# Replacements in a minibinder against TsaE

The target was the bacterial tRNA threonylcarbamoyladenosine biosynthesis protein TsaE.

Target sequence: MTGILCSKGVLLQLTFSPEETERLGFELCASISKPVVVALTGDLGVGKTVFARGIAKGLGVDGRISSPSFVIMKNYKGRLPVYHIDLYRVFSLEDVPFIEDIMNSDGVVIIEWAERILDVLPEKRIDVRIEIAGDNRRRVWINDNRD

Starting binder sequence: MPLSKAEKRARFKEIAAKYASHLVGEMSEEEREFYRRALNGEIDLNEPKPLEGRKFDLMLNILRFAAARVQ

The two are predicted to dock like this:
Amino acid sequence: MTGILCSKGVLLQLTFSPEETERLGFELCASISKPVVVALTGDLGVGKTVFARGIAKGLGVDGRISSPSFVIMKNYKGRLPVYHIDLYRVFSLEDVPFIEDIMNSDGVVIIEWAERILDVLPEKRIDVRIEIAGDNRRRVWINDNRD
Amino acid sequence: MPLSKAEKRARFKEIAAKYASHLVGEMSEEEREFYRRALNGEIDLNEPKPLEGRKFDLMLNILRFAAARVQ
Repeated sequence: MTGILCSKGVLLQLTFSPEETERLGFELCASISKPVVVALTGDLGVGKTVFARGIAKGLGVDGRISSPSFVIMKNYKGRLPVYHIDLYRVFSLEDVPFIEDIMNSDGVVIIEWAERILDVLPEKRIDVRIEIAGDNRRRVWINDNRD
Repeated sequence: MPLSKAEKRARFKEIAAKYASHLVGEMSEEEREFYRRALNGEIDLNEPKPLEGRKFDLMLNILRFAAARVQ
């Protein structure tokens, strides 16, 4: 397996199962020691929640991790606080007036459907785009702009 | 240092008011009653929404966010 991240680099990986996609999220967390926004983009069903689950597990979150969908956000506690946000049902920034405050918070903020709020995402963030690349295949783009 | 139940309630109300206070004058009586009951812990915010409307949706998003912040 090639390295997932390099300093300020773009990494492209193919995955061949949900388990591999989750593992990429898990491995991304090896480099996360401070609060950060992880912006997940991609179509419905591509594996954003699977990747987010990997991140949360890599941070030491125990138990069931599922999409917050209807409730917008779920909290978990790992070695850093984890805020899992799903903007699927959000089409205007006016519907989430708190979003910038949570992005400046004390934890790892994992945002599904982050393309809904591109204009307010912090410049120093991790971007993850997931695309279909075949039946069970996914193309995962990781762009680490924390520095 | 975990917050007590009372401290969580007070913090919840504080966060909710921060984002929702300007909406109160524009809410219907039914929406205000829901807001009041939610602030008092009388509503399960994990249930599907019981009312329709953009102002209600915004208020509900704010309440859910506030609840998540104090867990």

All structures and outcomes described here were predicted by computation, and none was measured.

## A68S and R69M

On the binder's third helix, Ala68 touched TsaE's Met73 and hydrogen-bonded through its backbone to Asn75, while Arg69 rested against TsaE's Ile102. Engineered into the starting design, A68S and R69M roughly preserved predicted binding and were not kept. Met69 touched the target's Met73, Tyr83 and Ile102, but Ser68 lost Met73, so gain and loss may have cancelled.

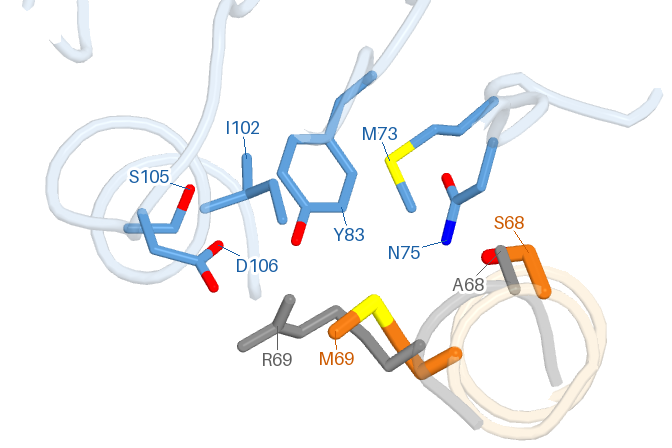
R69M and A68S (old side chains gray, new orange) beside target Met73, Asn75, Tyr83 and Ile102 (blue). Only one of the repeated predictions is pictured each time, with dashes for its possible hydrogen bonds; only those that persist from model to model count as bonds in the text.

## G25P and R69M

R69M returned with G25P, which replaced a first-helix glycine lacking steady target contact. After these replacements, predicted affinity was higher, and this variant became the working design. Met69 lay against TsaE's Met73 and Ile102, plausibly suiting their nonpolar side chains, and the binder's Pro48 gained contact with TsaE's Phe70. Pro25 stayed off the interface, though neither replacement could be credited alone.

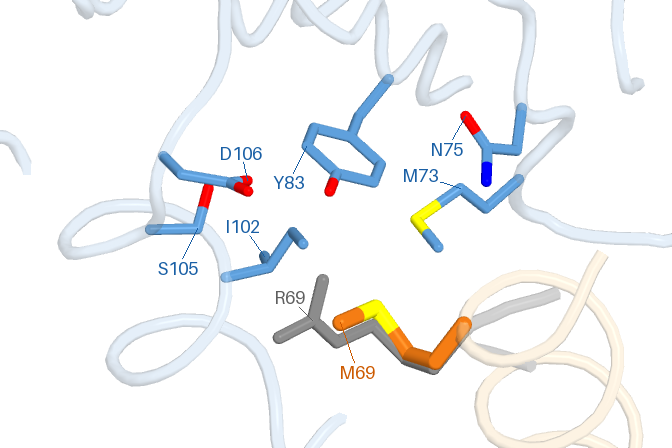
R69M beside target Met73, Tyr83 and Ile102.

## P48M and Q71R

In the binder's loops, Pro48 leaned on TsaE's Phe70, while Gln71 had no lasting target partner. Following P48M and Q71R, predicted binding was greatly reduced, and both were dropped. The variant could not be placed reliably on the target. Proline's rigid ring may have been shaping the loop.

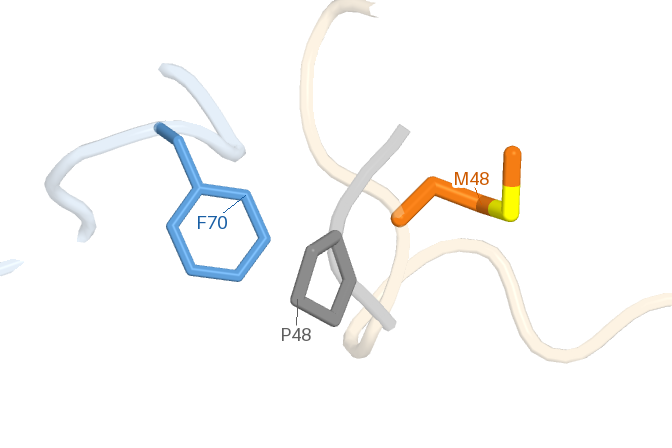
P48M, superimposed on the earlier pose, beside target Phe70.

## K18N, Y19I and A68L

On the first helix, Lys18 formed a salt bridge with TsaE's Asp101, and Tyr19 hydrogen-bonded to that aspartate while covering Pro97 and Phe98. The binder's Ala68 bonded to TsaE's Asn75. In silico, K18N, Y19I and A68L lowered affinity sharply and were discarded. No dependable complex emerged, perhaps because both partners of Asp101 had been replaced.

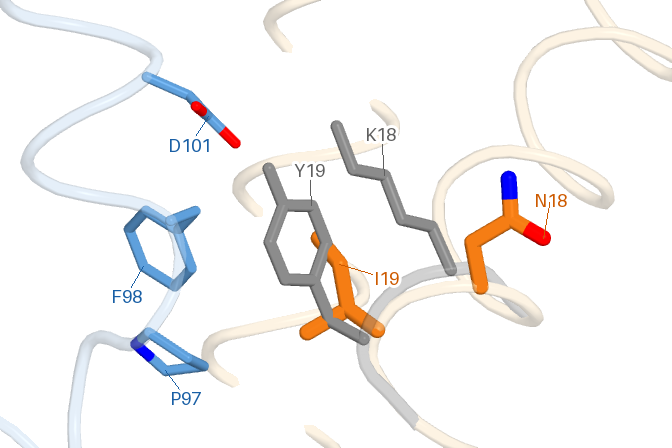
Y19I and K18N, superimposed on the earlier pose, beside target Pro97, Phe98 and Asp101.

## L45V, N61F and R64Y

The binder's loop residue Leu45 grazed TsaE's Val71. On the third helix, Asn61 touched TsaE's Ile72 and Phe98 and bonded to Asp95's backbone, while Arg64 touched TsaE's Phe70 and Val71 and bonded to Phe70's backbone. Built into the working design, L45V, N61F and R64Y greatly loosened predicted binding and were rejected. The binder's placement became uncertain, possibly because bulky rings could not reproduce those hydrogen bonds.

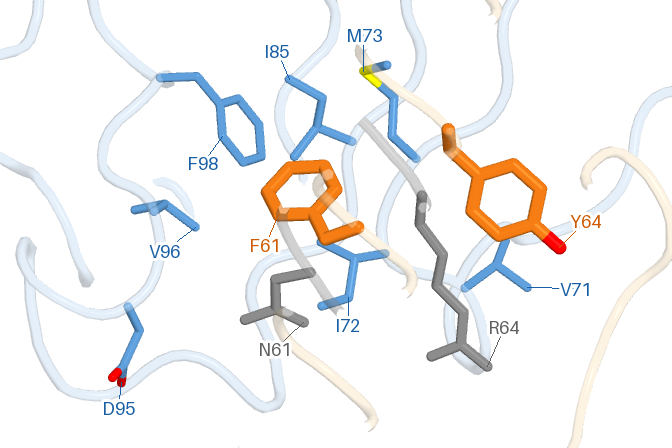
N61F and R64Y beside target Val71, Ile72, Asp95 and Phe98.

## L58N, N61Q and I62V

Flanking Asn61 on the binder's third helix, Leu58 touched TsaE's Asp95 and Pro97, and Ile62 touched the same proline. After L58N, N61Q and I62V, computed affinity was far lower, and none was retained. No trustworthy arrangement was found. Lengthening Asn61 while trimming its nonpolar neighbors may have spoiled a close fit.

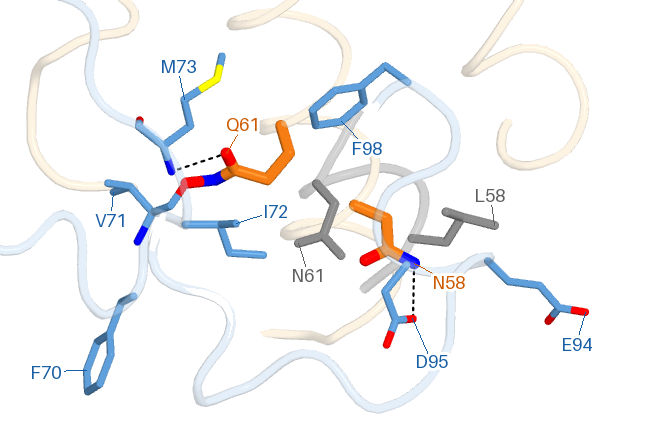
N61Q and L58N beside target Ile72, Glu94, Asp95 and Phe98.

## E47D, R64L and A68E

The binder's loop residue Glu47 brushed TsaE's Phe70, while Arg64 and Ala68 hydrogen-bonded to TsaE's Phe70 and Asn75, respectively. Following E47D, R64L and A68E, modelled binding was essentially unaltered, so the working design stood. Binder positions 47, 48 and 64 all lost Phe70. Glu68 perhaps compensated by lying along the target's Met73, Lys74 and Asn75 and bonding to Asn75's backbone.

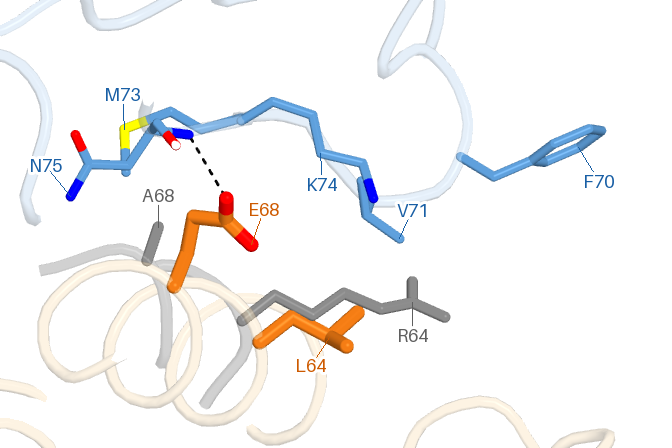
A68E and R64L beside target Phe70, Val71, Met73, Lys74 and Asn75.

## L45R, R64H and A68L

These replacements altered the binder's Leu45, Arg64 and Ala68, which together met TsaE's Phe70, Val71 and Asn75. In silico, they lowered affinity steeply and were set aside. His64 bonded to the backbone of TsaE's Met73 instead of Phe70, and Leu68 touched Met73 and Asn75. The binder's Pro48 and Met69 lost target Phe70 and Ile102, respectively, suggesting an unfavorable shift in seating.

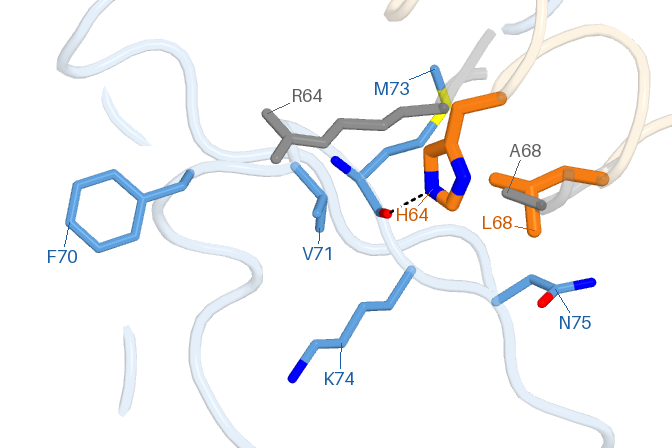
R64H and A68L beside target Phe70, Met73 and Asn75.

## S21G, F65Y and M69R

The binder's first-helix Ser21 had no steady target contact. On the third helix, Phe65 sat against TsaE's Met73, Phe98 and Ile102, sharing Met73 and Ile102 with Met69. Introduced together, S21G, F65Y and M69R approximately preserved predicted binding and were not adopted. Tyr65 and Arg69 kept the same partners, probably because tyrosine retains the ring and arginine has a long nonpolar stem.

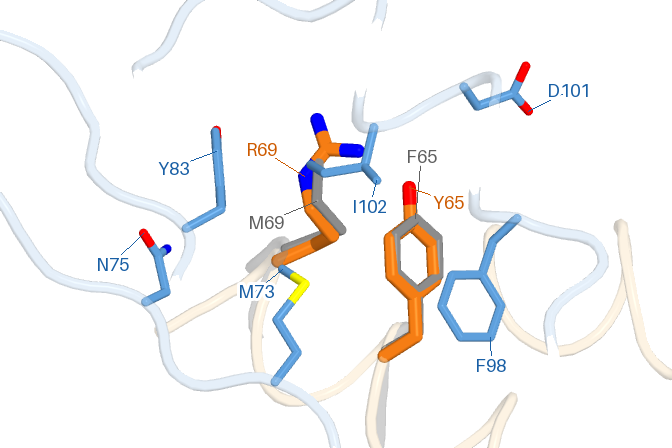
F65Y and M69R beside target Met73, Phe98 and Ile102.

## L45Y and R64L

The binder's Leu45 skimmed TsaE's Val71, and Arg64 held TsaE's Phe70 and Val71. After L45Y and R64L, predicted affinity was lower, and both were dropped. Tyr45 made no steady contact, Leu64 kept only Val71, and Pro48 lost Phe70. The binder's Ala68 also lost its bond to target Asn75. New packing by Ile62 and Ala68 apparently failed to offset these losses.

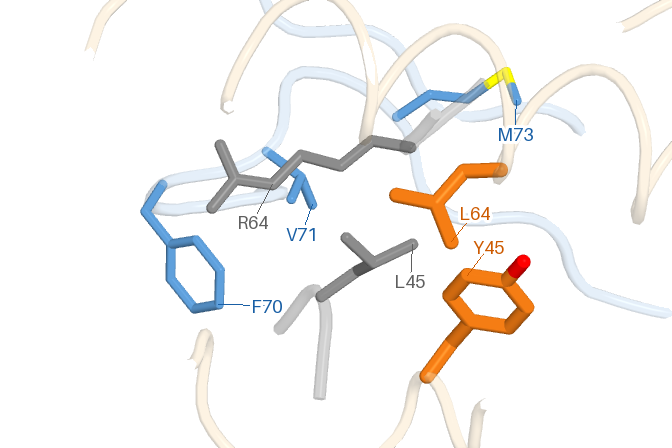
R64L and L45Y beside target Phe70, Val71 and Met73.

## Y19F and L58M

The binder's Tyr19 hydrogen-bonded to TsaE's Asp101, and Leu58 covered TsaE's Asp95 and Pro97. Following Y19F and L58M, computed binding was reduced, and neither was kept. Phe19 touched the target's Pro97, Phe98 and Asp101 but lacked the hydroxyl for that bond, while Met58 moved to target Glu94. Either change could have been responsible.

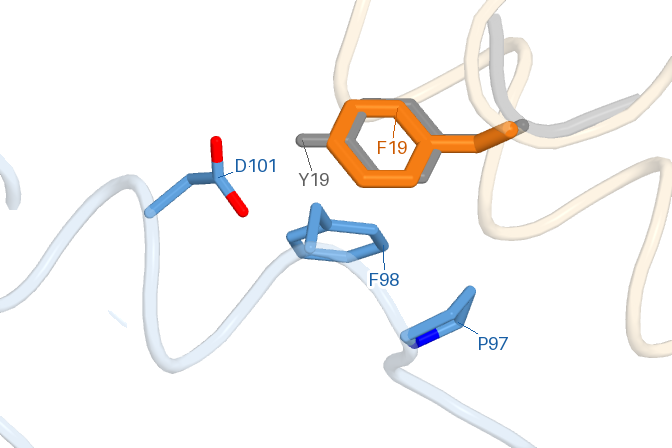
Y19F beside target Pro97, Phe98 and Asp101.

## L45R, A68G and Q71E

In the binder, Leu45 lightly touched TsaE's Val71, Ala68 bonded to TsaE's Asn75, and Gln71 lacked a steady partner. In silico, L45R, A68G and Q71E lowered affinity greatly and were discarded. Gly68 kept the backbone bond, but Arg45 had no steady contact and Pro48 lost target Phe70. Glycine's flexibility may have weakened the helix, although the contacts did not explain so large a drop.

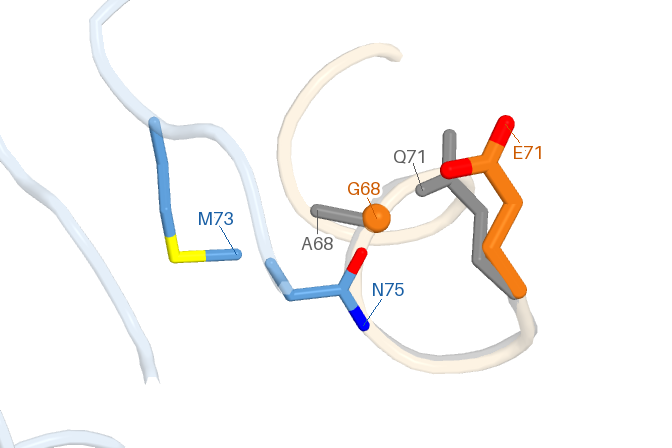
A68G and Q71E beside target Met73 and Asn75.

## E47Q and I62V

The binder's Glu47 grazed TsaE's Phe70, and Ile62 rested on TsaE's Pro97. Engineered into the working design, E47Q and I62V left predicted binding about the same and were not carried forward. Both contacts persisted, suggesting that a smaller branched side chain sufficed at position 62.

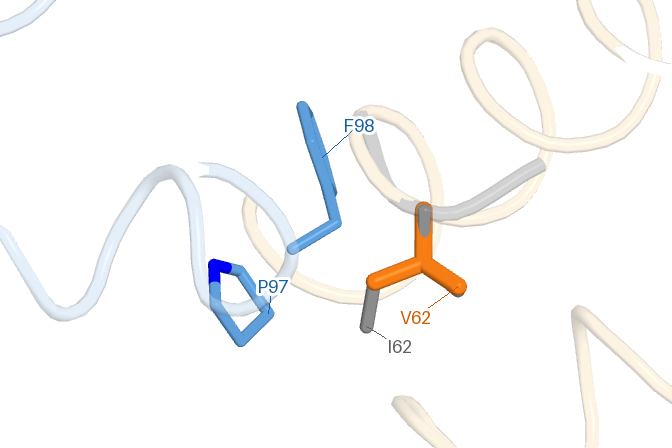
I62V beside target Pro97 and Phe98.

## E52R and A68S

The binder's loop residue Glu52 had no lasting target contact, while Ala68 made its backbone bond to TsaE's Asn75. After E52R and A68S, predicted affinity was higher, and both joined the working design. Unchanged contacts left the gain unexplained. Reversing the charge at position 52 might have complemented this acidic site from a distance.

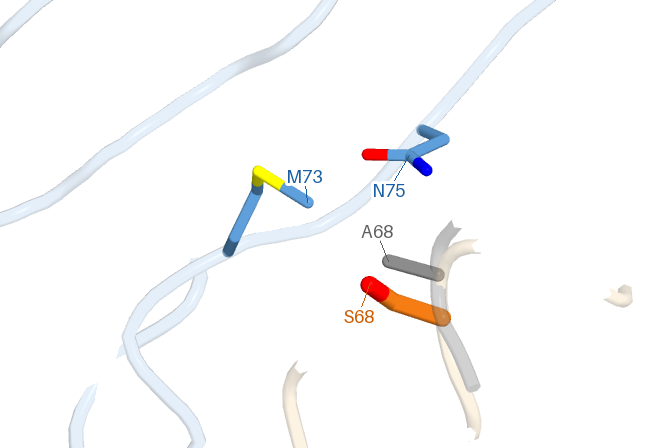
A68S beside target Met73 and Asn75.

## R36N and K49L

Neither Arg36, on the binder's second helix, nor Lys49, in a loop, steadily touched TsaE. Following R36N and K49L, modelled binding was practically unaltered, and the working design stood. Both new residues also stayed off the interface, which probably explained the result.

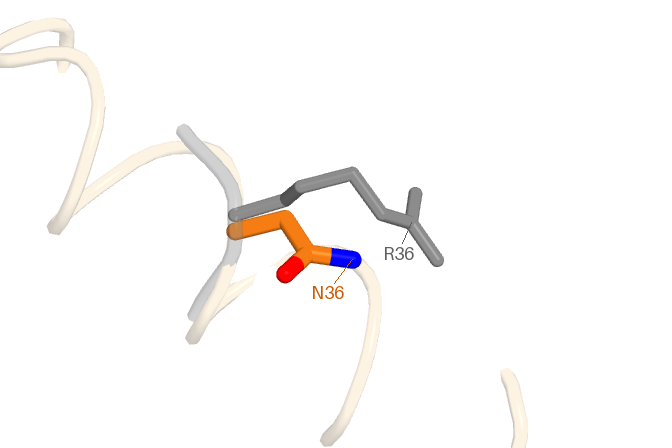
R36N, with no target residue near enough to draw.

## M27L, K49L and L58T

The binder's loop residues Met27 and Lys49 lacked steady target contacts, while Leu58 lay on TsaE's Asp95 and Pro97. In silico, M27L, K49L and L58T raised affinity, and all were kept. Thr58 retained both partners, the new leucines stayed off the interface, and Tyr19 gained packing against target Asp101. Small, polar threonine may have suited the aspartate's surroundings, but its effect was not isolated.

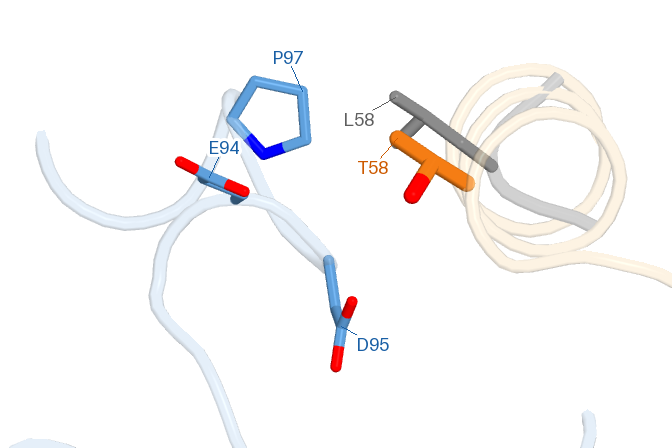
L58T beside target Glu94, Asp95 and Pro97.

## The resulting design

The best design carried G25P, M27L, K49L, E52R, L58T, A68S and R69M. Its predicted binding was far better than the starting design's, and its interface was modelled with confidence.

Final sequence: MPLSKAEKRARFKEIAAKYASHLVPELSEEEREFYRRALNGEIDLNEPLPLRGRKFDTMLNILRFAASMVQ

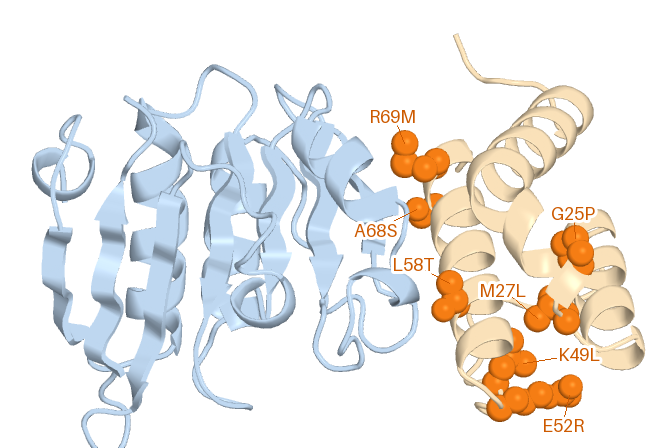
The whole final complex, with TsaE pale blue, the binder pale orange and side chains differing from the start as orange spheres.

## What TsaE wanted from a binder

The predictions favored a third helix combining nonpolar packing with hydrogen bonds. An aromatic ring at binder position 65 covered TsaE's Met73, Phe98 and Ile102, supported by a long side chain, methionine or arginine, at 69. Isoleucine or valine at 62 and threonine at 58 suited TsaE's Pro97. The binder's Asn61 and Arg64 bonded to the target's backbone, while serine at 68 kept the bond to TsaE's Asn75.

Around that helix, the favored designs gave TsaE's acidic residues partners: binder Lys18 and Tyr19 for Asp101, and binder Arg54, through a salt bridge, for Asp95. They also held Pro48 against TsaE's Phe70, a contact lost in several poorer variants and one neutral one.

The predictions argued against replacing the binder's Tyr19, Pro48 or Asn61, placing leucine or glycine at 68, or giving up Arg64's hydrogen bond without compensation. Because every variant combined replacements, these preferences remained inferences.